Student: I have two sequences to start from, and residue numbers run sequentially along each chain.
Target, a bacterial WYL domain-containing protein: MKPLSQPRKARIRRIRVRFGIGTYARTQEFVLRWLDATSNRREIVRQRWNFSAGGSVEEVEDYRVDLIGVTELELVVTPDVSGGDEHASLAEMRLA
Starting antibody Fv, VH and VL: VH: QVQLQQSGPGLVKPSGTLSLTCAVSGASSLDGMYLSWVRQSPGRGLEWIGGIYNTVATLYSPSLKSRVTMSVDQPKNQFSLHLTSVTAADTAVYYCARFSYGFDYWGQGTLVTVSS VL: DIQLTQSPSSLSVSVGDRVTITCRASQAIIDDLAWYQQKPGKAPKLLLYAASNLQSGVPSRFSGSGSGTDFTLTISSLQPEDFATYYCQHNGHKGFFGGGTKVEIK

The predicted pose of the binder on its target:
């Protein structure tokens, strides 16, 4: 007897986001959302963030949460809300 | 209109725990709010401690995160700050504040003195 | 991290003077900069957000400008109630504040 596949669910207690080192200063908006087990989309955060030009500076956001029944996690980054046409840069997202 | 009212003791012994509460009135819930604690001292000026967004996500200042916790009591429309292992360097005026396009509402401030 | 340096650290001025306070970012930012006023014994009060947008209820003698590294707060004709300390701030949810500029009576 083989069980059918079950919907994937997760409990997430920590969301760490690291943005990559860009070549220019920019202002970006990012939005974190999650999809619960009943397919409702819920917002976690919405932030505007100034990123420094080039060099070694990384920006890390380390959110503590308690999300139960997570089926999808969404990060939307709006590149350069200052009116430029530059690409968004996400270096890493880690979940725990 | 939203109002923030702080409470908690103004004197804490070294190595003890600083505990403050901020009550939010003029709103039916804390949903959608970005609520923070900020402190002010002569040596460091205004310093952000941490914040809670939408009652869901908490973010702490990297320099304080090992000693700080924050929590929400949704039925009471309150949020709280706990800072452990305090020293004289933690003596400051502590504010709770709401963020929208800036910190547009502030509590009245609480002077917390760390002294034996 | 982007550091904010305010200048001058203090000013002695008279009622009616035009006052200009500067905030310099250590690296370029675009416009996510706020200004606050604080009087002794009181919480800071938001004056401007996104460099130049006036908060509701703030008198029109306050204005803000700048982008990149150099931002200014201007009080066009100082009033008696404007003697206070002024702070700039970027990445507002995390509260990276400048060191302040004290505006005091001459």
């Amino acid at each position: 007897m083989k069980p059918l596949s079950q919907p994937r669910k997760a409990r997430i207690r920590r969301i760490r986001v690291r943005f990559g080192i860009g070549t220019y200063a920019r202002t970006q908006e990012f939005v974190l959302r999650w999809l619960d087990a009943t397919s409702n989309r819920r917002e976690i955060v919405r932030q505007r963030w100034n990123f420094s030009a080039g060099g070694s500076v990384e920006e890390v956001e380390d959110y503590r949460v308690d999300l139960i029944g997570v089926t999808e996690l969404e990060l939307v980054v709006t590149p350069d809300v200052s009116g430029g046409d530059e690409h968004a840069s996400l270096a890493e997202m880690r979940l725990a | 209109q939203v109002q923030l009212q702080q409470s908690g003791p103004g004197l804490v012994k070294p190595s003890g725990t600083l505990s403050l509460t901020c009550a939010v009135s003029g709103a039916s819930s804390l949903d959608g709010m970005y609520l923070s604690w900020v402190r002010q001292s002569p040596g460091r000026g205004l310093e952000w401690i941490g914040g809670i967004y939408n009652t869901v996500a908490t973010l702490y200042s990297p320099s304080l995160k090992s000693r700080v916790t924050m929590s929400v009591d949704q039925p009471k429309n309150q949020f709280s700050l706990h800072l452990t292992s305090v020293t004289a360097a933690d003596t400051a005026v502590y504010y709770c504040a709401r963020f929208s396009y800036g910190f547009d509402y502030w509590g009245q401030g609480t002077l917390v003195t760390v002294s034996s | 991290d982007i550091q904010l340096t305010q200048s001058p650290s203090s000013l002695s001025v008279s009622v009616g003077d035009r006052v200009t306070i500067t905030c310099r970012a250590s690296q370029a930012i675009i416009d996510d900069l706020a200004w606050y006023q604080q009087k002794p014994g009181k919480a800071p009060k938001l004056l401007l957000y996104a460099a130049s947008n006036l908060q509701s209820g703030v008198p029109s003698r306050f204005s803000g400008s700048g982008s990149g590294t150099d931002f200014t707060l201007t009080i066009s004709s100082l009033q008696p109630e404007d003697f206070a300390t002024y702070y700039c701030q970027h990445n507002g949810h995390k509260g990276f504040f400048g060191g302040g500029t004290k505006v005091e009576i001459k």
Where on the target does this antibody sit?

Tutor: Mostly on strands: R26 and T27, the run from E43 to N50, and V60 to R64, with loop residues such as A25 and S52 at the edges. The site mixes charged side chains (R46, R48, E61, R64) with nonpolar and aromatic ones (I44, V45, W49, Y63). CDR-H2 of VH covers E43 to V45 and E61 to R64, while VL reaches R26, T27 and Q47 to N50. Everything here, structures and rankings alike, is computed; no assay has tested any of it.

Student: Step one is VH Y53→H, in CDR-H2. What does Y53 do?

Tutor: It packs against the target's V45. With H53, the design ranks about level with the parent sequence, so the parent stays. H53 still packs on V45 and adds Q47 and Y63. Elsewhere, VL D31 loses its salt bridge with R48, while VL H93 gains a hydrogen bond to E61. Histidine is also an aromatic ring, which probably lets it stand in for tyrosine.

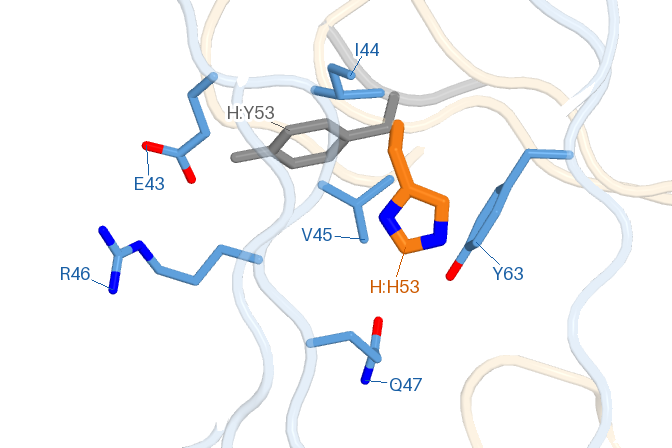
Close-up of VH Y53→H, old side chain gray and new one orange, with target residues E43, I44, V45, R46, Q47 and Y63 in blue. The close-ups each come from a single predicted structure, whose polar contacts are dashed; the text goes by what most predictions agree on, which may be fewer bonds.

Student: Next is VL D31→G, in CDR-L1. That removes a whole side chain.

Tutor: And with it a negative charge that pairs with the target's R48. Predicted affinity holds about steady, and the parent sequence is kept. G31 makes no lasting contact, though VL H90 picks up a hydrogen bond to N50. The D31 salt bridge probably contributes little; it also vanishes in the previous step, at no visible cost.

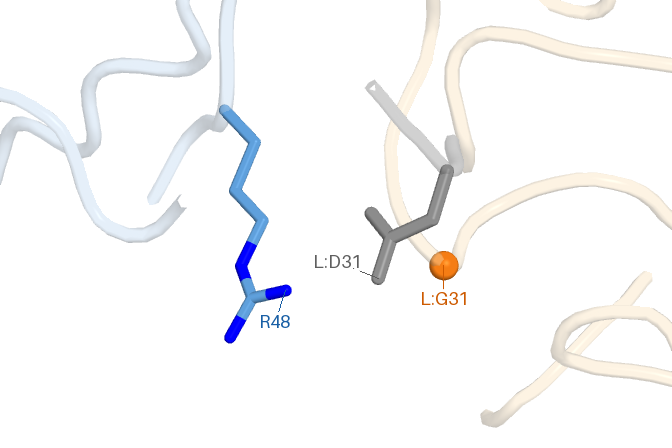
Close-up of VL D31→G with target residue R48.

Student: Now two changes together in VH: Y34→S in CDR-H1 and N54→D in CDR-H2.

Tutor: Y34 only grazes Q47, whereas the N54 side chain hydrogen-bonds to the backbone of E43. The pair ranks far lower than the parent sequence and is dropped. The model finds no placement it trusts, so there are no new contacts to read. D54 would bring a negative charge close to acidic E43, a plausible problem, but the two changes can't be separated here.

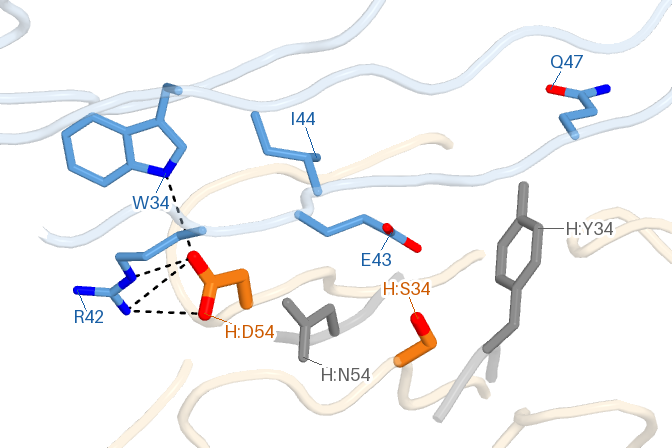
Close-up of VH N54→D and Y34→S with target residues W34, R42, E43, I44 and Q47.

Student: Back to VH position 53, this time Y53→D.

Tutor: The parent still has Y53 packed on V45. D53 is far inferior by the score, and the parent sequence stands. No reliable pose comes out. Aspartate is small, charged and has no ring, so it is likely a poor partner for nonpolar V45, where histidine could still pack.

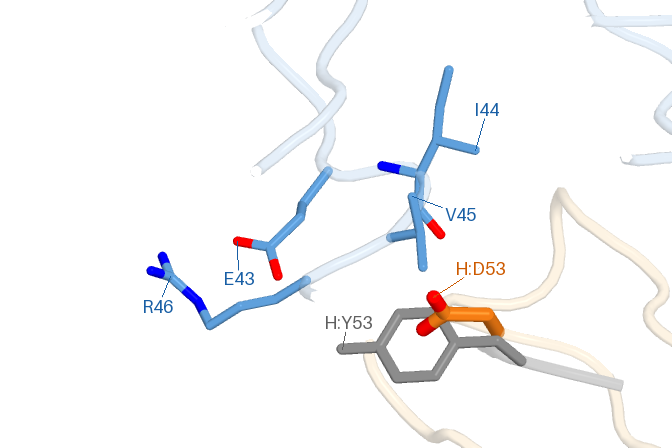
Close-up of VH Y53→D with target residues E43, I44, V45 and R46.

Student: Then VH Y34→K, in CDR-H1, changed alone this time.

Tutor: Y34 has just that light touch on Q47. With K34 the design ranks better, and it becomes the new parent sequence. K34 hydrogen-bonds to Q47 and to the backbone of R46. VL D32 now packs on N50 and H93 hydrogen-bonds to E61, but both of those also appear with H53, which only ties. The likelier reason is lysine itself, a long polar chain able to bond where tyrosine barely makes contact.

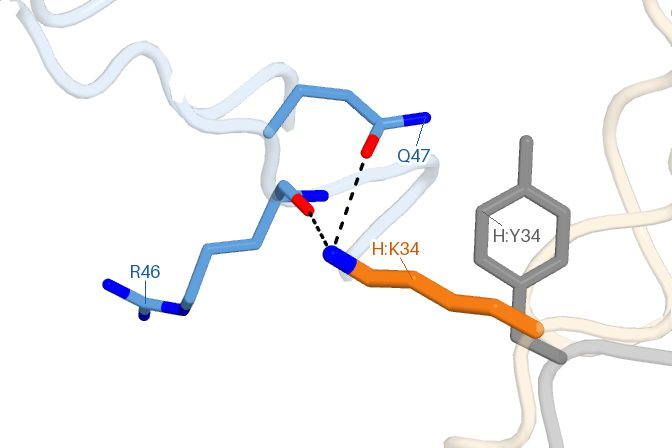
Close-up of VH Y34→K with target residues R46 and Q47.

Student: With K34 in place, the next change is VH L59→F in CDR-H2.

Tutor: L59 packs on E61, D62 and Y63. Predicted affinity falls sharply with F59, so the parent sequence remains. The predicted complex loses any dependable arrangement. Phenylalanine is nonpolar too, so polarity is not the issue; its larger, rigid ring may simply not fit where leucine does.

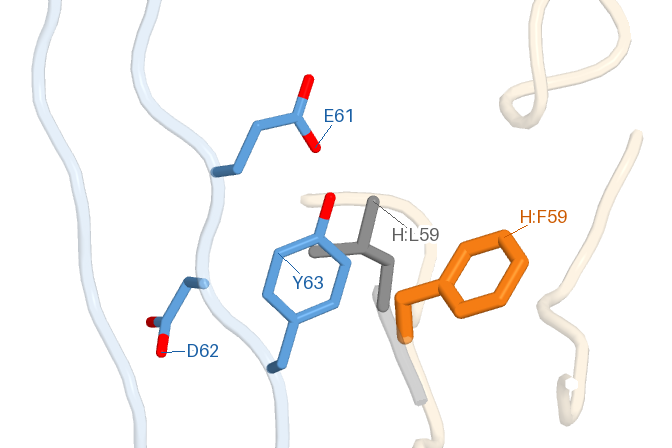
Close-up of VH L59→F with target residues E61, D62 and Y63.

Student: Two VL changes now: I30→L in CDR-L1 and G92→L in CDR-L3.

Tutor: I30 packs on A25 and R26, while G92 has no steady contact. Together they rank worse than the parent sequence, which is retained. Yet L30 packs on A25, R26 and T27, and L92 packs on R48 and W49. The losses are in VH: K34 no longer bonds to Q47, and Y53 no longer packs on Y63. Those may matter, but nothing here shows which change is to blame.

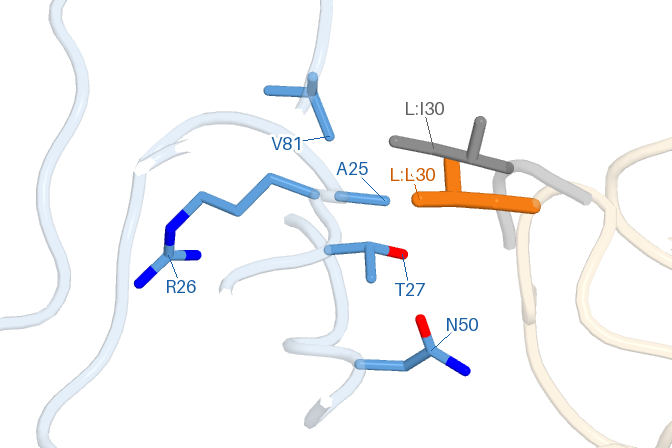
Close-up of VL I30→L with target residues A25, R26, T27, N50 and V81.

Student: Next is VL N91→D, in CDR-L3.

Tutor: In the current parent, N91 makes only slight contact with W49 and E59. D91 scores about even, so the parent sequence doesn't change. The new residue brushes W49 and no longer meets E59. With so little contact at stake, a small effect is unsurprising, even though a charge is added.

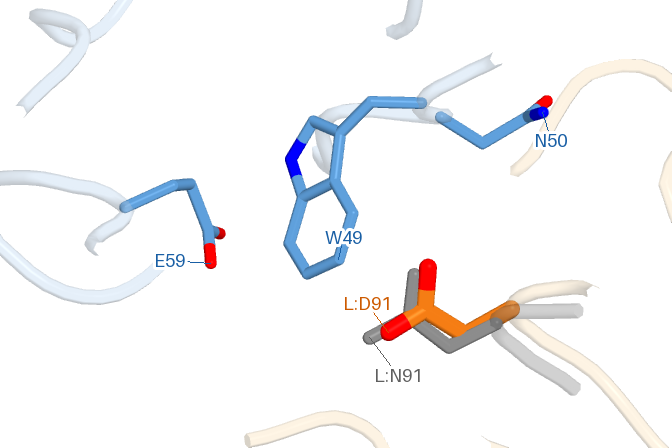
Close-up of VL N91→D with target residues W49, N50 and E59.

Student: And VL A28→S, in CDR-L1?

Tutor: A28 shares a backbone-to-backbone hydrogen bond with the target's A53. S28 again ranks about equal to the parent sequence, which carries on. That backbone bond is gone, and S28 lightly touches A25 and S52 instead. The contacts don't explain why losing the bond costs nothing.

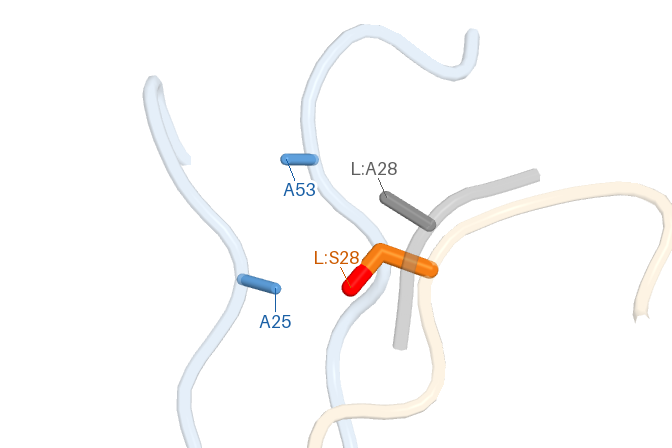
Close-up of VL A28→S with target residues A25 and A53.

Student: Now VH T58→I in CDR-H2, with VL G92→L appearing again.

Tutor: T58 pairs with R64 backbone to backbone, and G92 still has no steady contact. This combination ranks higher, and it becomes the new parent sequence. I58 keeps the backbone pairing, and L92 packs on R48. VL D32 gains a salt bridge with R48 and a hydrogen bond to T27, while Y53 loses Y63 and VL Q27 loses its bond to S52. The new charge pair probably helps.

Student: So G92→L wasn't the problem earlier?

Tutor: It is at least compatible with a better design, which casts some suspicion on I30→L. But I58 could be compensating, so neither change gets sole credit or blame.

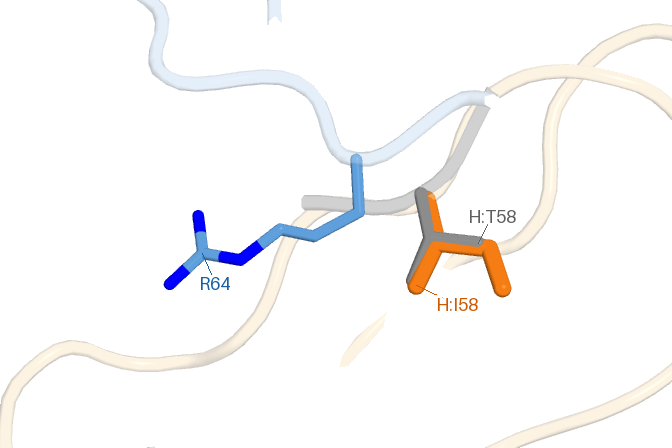
Close-up of VH T58→I with target residue R64.

Student: Next come VH L59→I and VL H93→T.

Tutor: L59 packs on E61, D62 and Y63. H93 hydrogen-bonds to Q47 and E61 and packs on Q47 and W49. The double change is far inferior by the score, so the parent sequence holds. I59 keeps E61 and Y63 but loses D62, and T93 merely skims R46 and Q47. K34 loses both its hydrogen bonds, and Y60 comes off R64. Some packing appears elsewhere, such as VH V56 on L67. Threonine is smaller and has no ring, which probably explains the lost H93 contacts, but not how the blame divides.

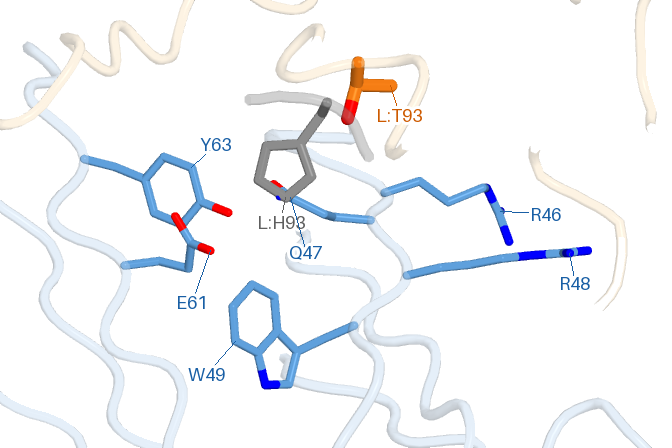
Close-up of VL H93→T with target residues R46, Q47, R48, W49, E61 and Y63.

Student: Two more in CDR-H2: VH Y53→T and V56→W.

Tutor: Y53 packs on V45, and V56 packs on its neighbor I44. Predicted affinity drops steeply, and the parent sequence stays in place. The model offers no believable pose. Threonine gives up the ring and tryptophan is far bulkier than valine; either could upset the packing, and the pair doesn't tell us which does.

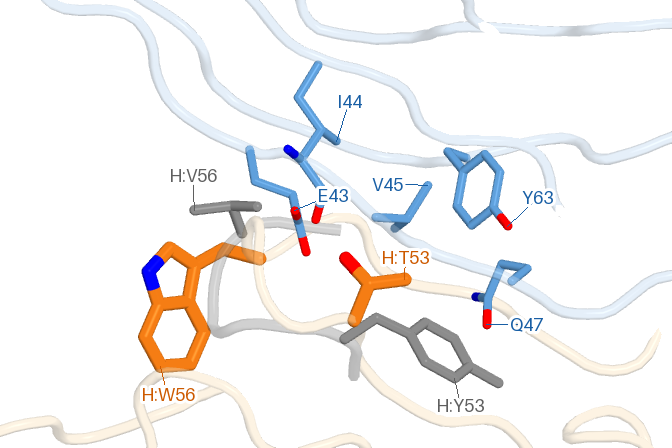
Close-up of VH V56→W and Y53→T, laid onto the earlier design's pose, with target residues E43, I44, V45, Q47 and Y63.

Student: Then VH A57→R and Y60→F, also in CDR-H2.

Tutor: A57 packs on Y63, and Y60 packs on R64. The pair ranks much worse than the parent sequence and is not kept. Again no firm binding arrangement emerges. Arginine puts bulk and positive charge where a small residue sits, so it is the easier suspect, but the loss of tyrosine's hydroxyl can't be ruled out.

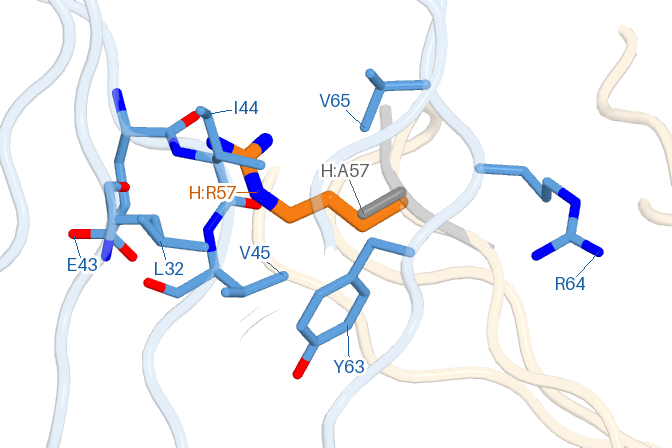
Close-up of VH A57→R, laid onto the earlier design's pose, with target residues L32, E43, I44, V45, Y63, R64 and V65.

Student: VL position 30 returns, with I30→Y.

Tutor: I30 now packs on A25, R26 and T27. Y30 ranks far below the parent sequence, which is kept. Y30 packs on S82 instead, losing all three old partners. K34 loses Q47, D32 loses its bond to T27, and H93 no longer packs on W49; the regained Q27 bond to S52 doesn't make up for that. Tyrosine is probably too large for isoleucine's place.

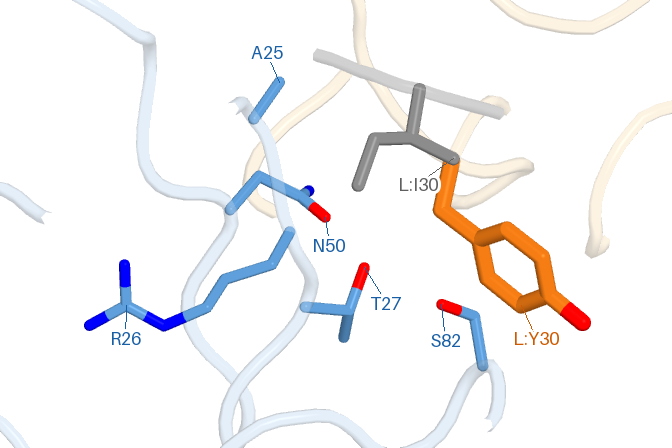
Close-up of VL I30→Y with target residues A25, R26, T27, N50 and S82.

Student: And VH A57→E together with VL D32→Q?

Tutor: A57 packs on Y63. D32 forms a salt bridge with R48, hydrogen-bonds to T27 and N50, and packs on N50. Predicted affinity falls by a wide margin, so the parent sequence survives. No pose is trustworthy. Glutamine has no charge to pair with R48, and glutamate is larger than alanine and charged; both may hurt, in unknown proportion.

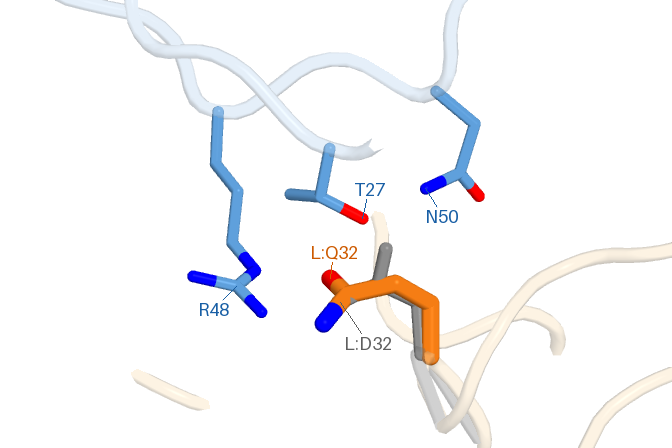
Close-up of VL D32→Q, laid onto the earlier design's pose, with target residues T27, R48 and N50.

Student: That was the last step. Which design is best overall?

Tutor: The one carrying VH Y34→K, VH T58→I and VL G92→L. It ranks far higher than the starting sequence, and its predicted interface is confident.
Best design, VH and VL: VH: QVQLQQSGPGLVKPSGTLSLTCAVSGASSLDGMKLSWVRQSPGRGLEWIGGIYNTVAILYSPSLKSRVTMSVDQPKNQFSLHLTSVTAADTAVYYCARFSYGFDYWGQGTLVTVSS VL: DIQLTQSPSSLSVSVGDRVTITCRASQAIIDDLAWYQQKPGKAPKLLLYAASNLQSGVPSRFSGSGSGTDFTLTISSLQPEDFATYYCQHNLHKGFFGGGTKVEIK

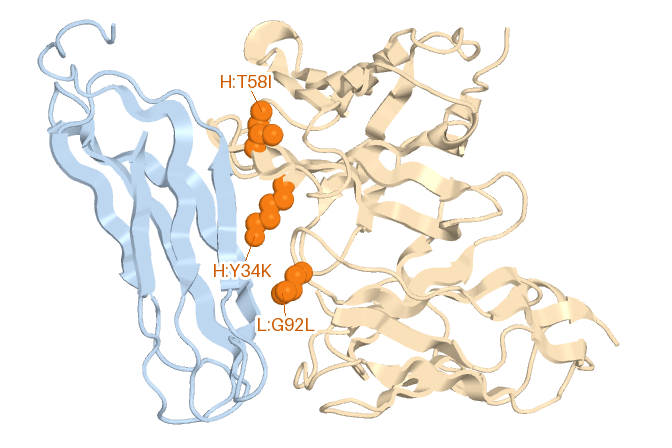
The whole final complex, target pale blue and binder pale orange, with the side chains that differ from the start as orange spheres.

Student: What does this target want from a binder?

Tutor: In VH, the predictions favor a long polar lysine at 34, bonding to Q47 and the backbone of R46. They favor an aromatic ring at 53 against V45: histidine ties with tyrosine, and aspartate fails badly. Position 59 wants leucine on E61, D62 and Y63; phenylalanine alone is costly, and isoleucine fails only in company with T93. N54, V56, A57 and Y60 are best left alone, although every change there came with another. Position 58 accepts isoleucine, since its contact runs through the backbone.

Student: And in VL?

Tutor: Keep isoleucine at 30, near A25, R26 and T27; tyrosine is far worse, and leucine is doubtful. An acid at 32 suits R48, and histidine at 93 suits Q47, E61 and W49, though both were tested only in pairs. Leucine at 92 looks useful beside R48, with its share of the gain unproven. K94 pairs with E61 but was never varied. Positions 28, 31 and 91 tolerate the changes tried. Above all, avoid an acid against V45 and extra bulk in the snug places at VH 59 and VL 30.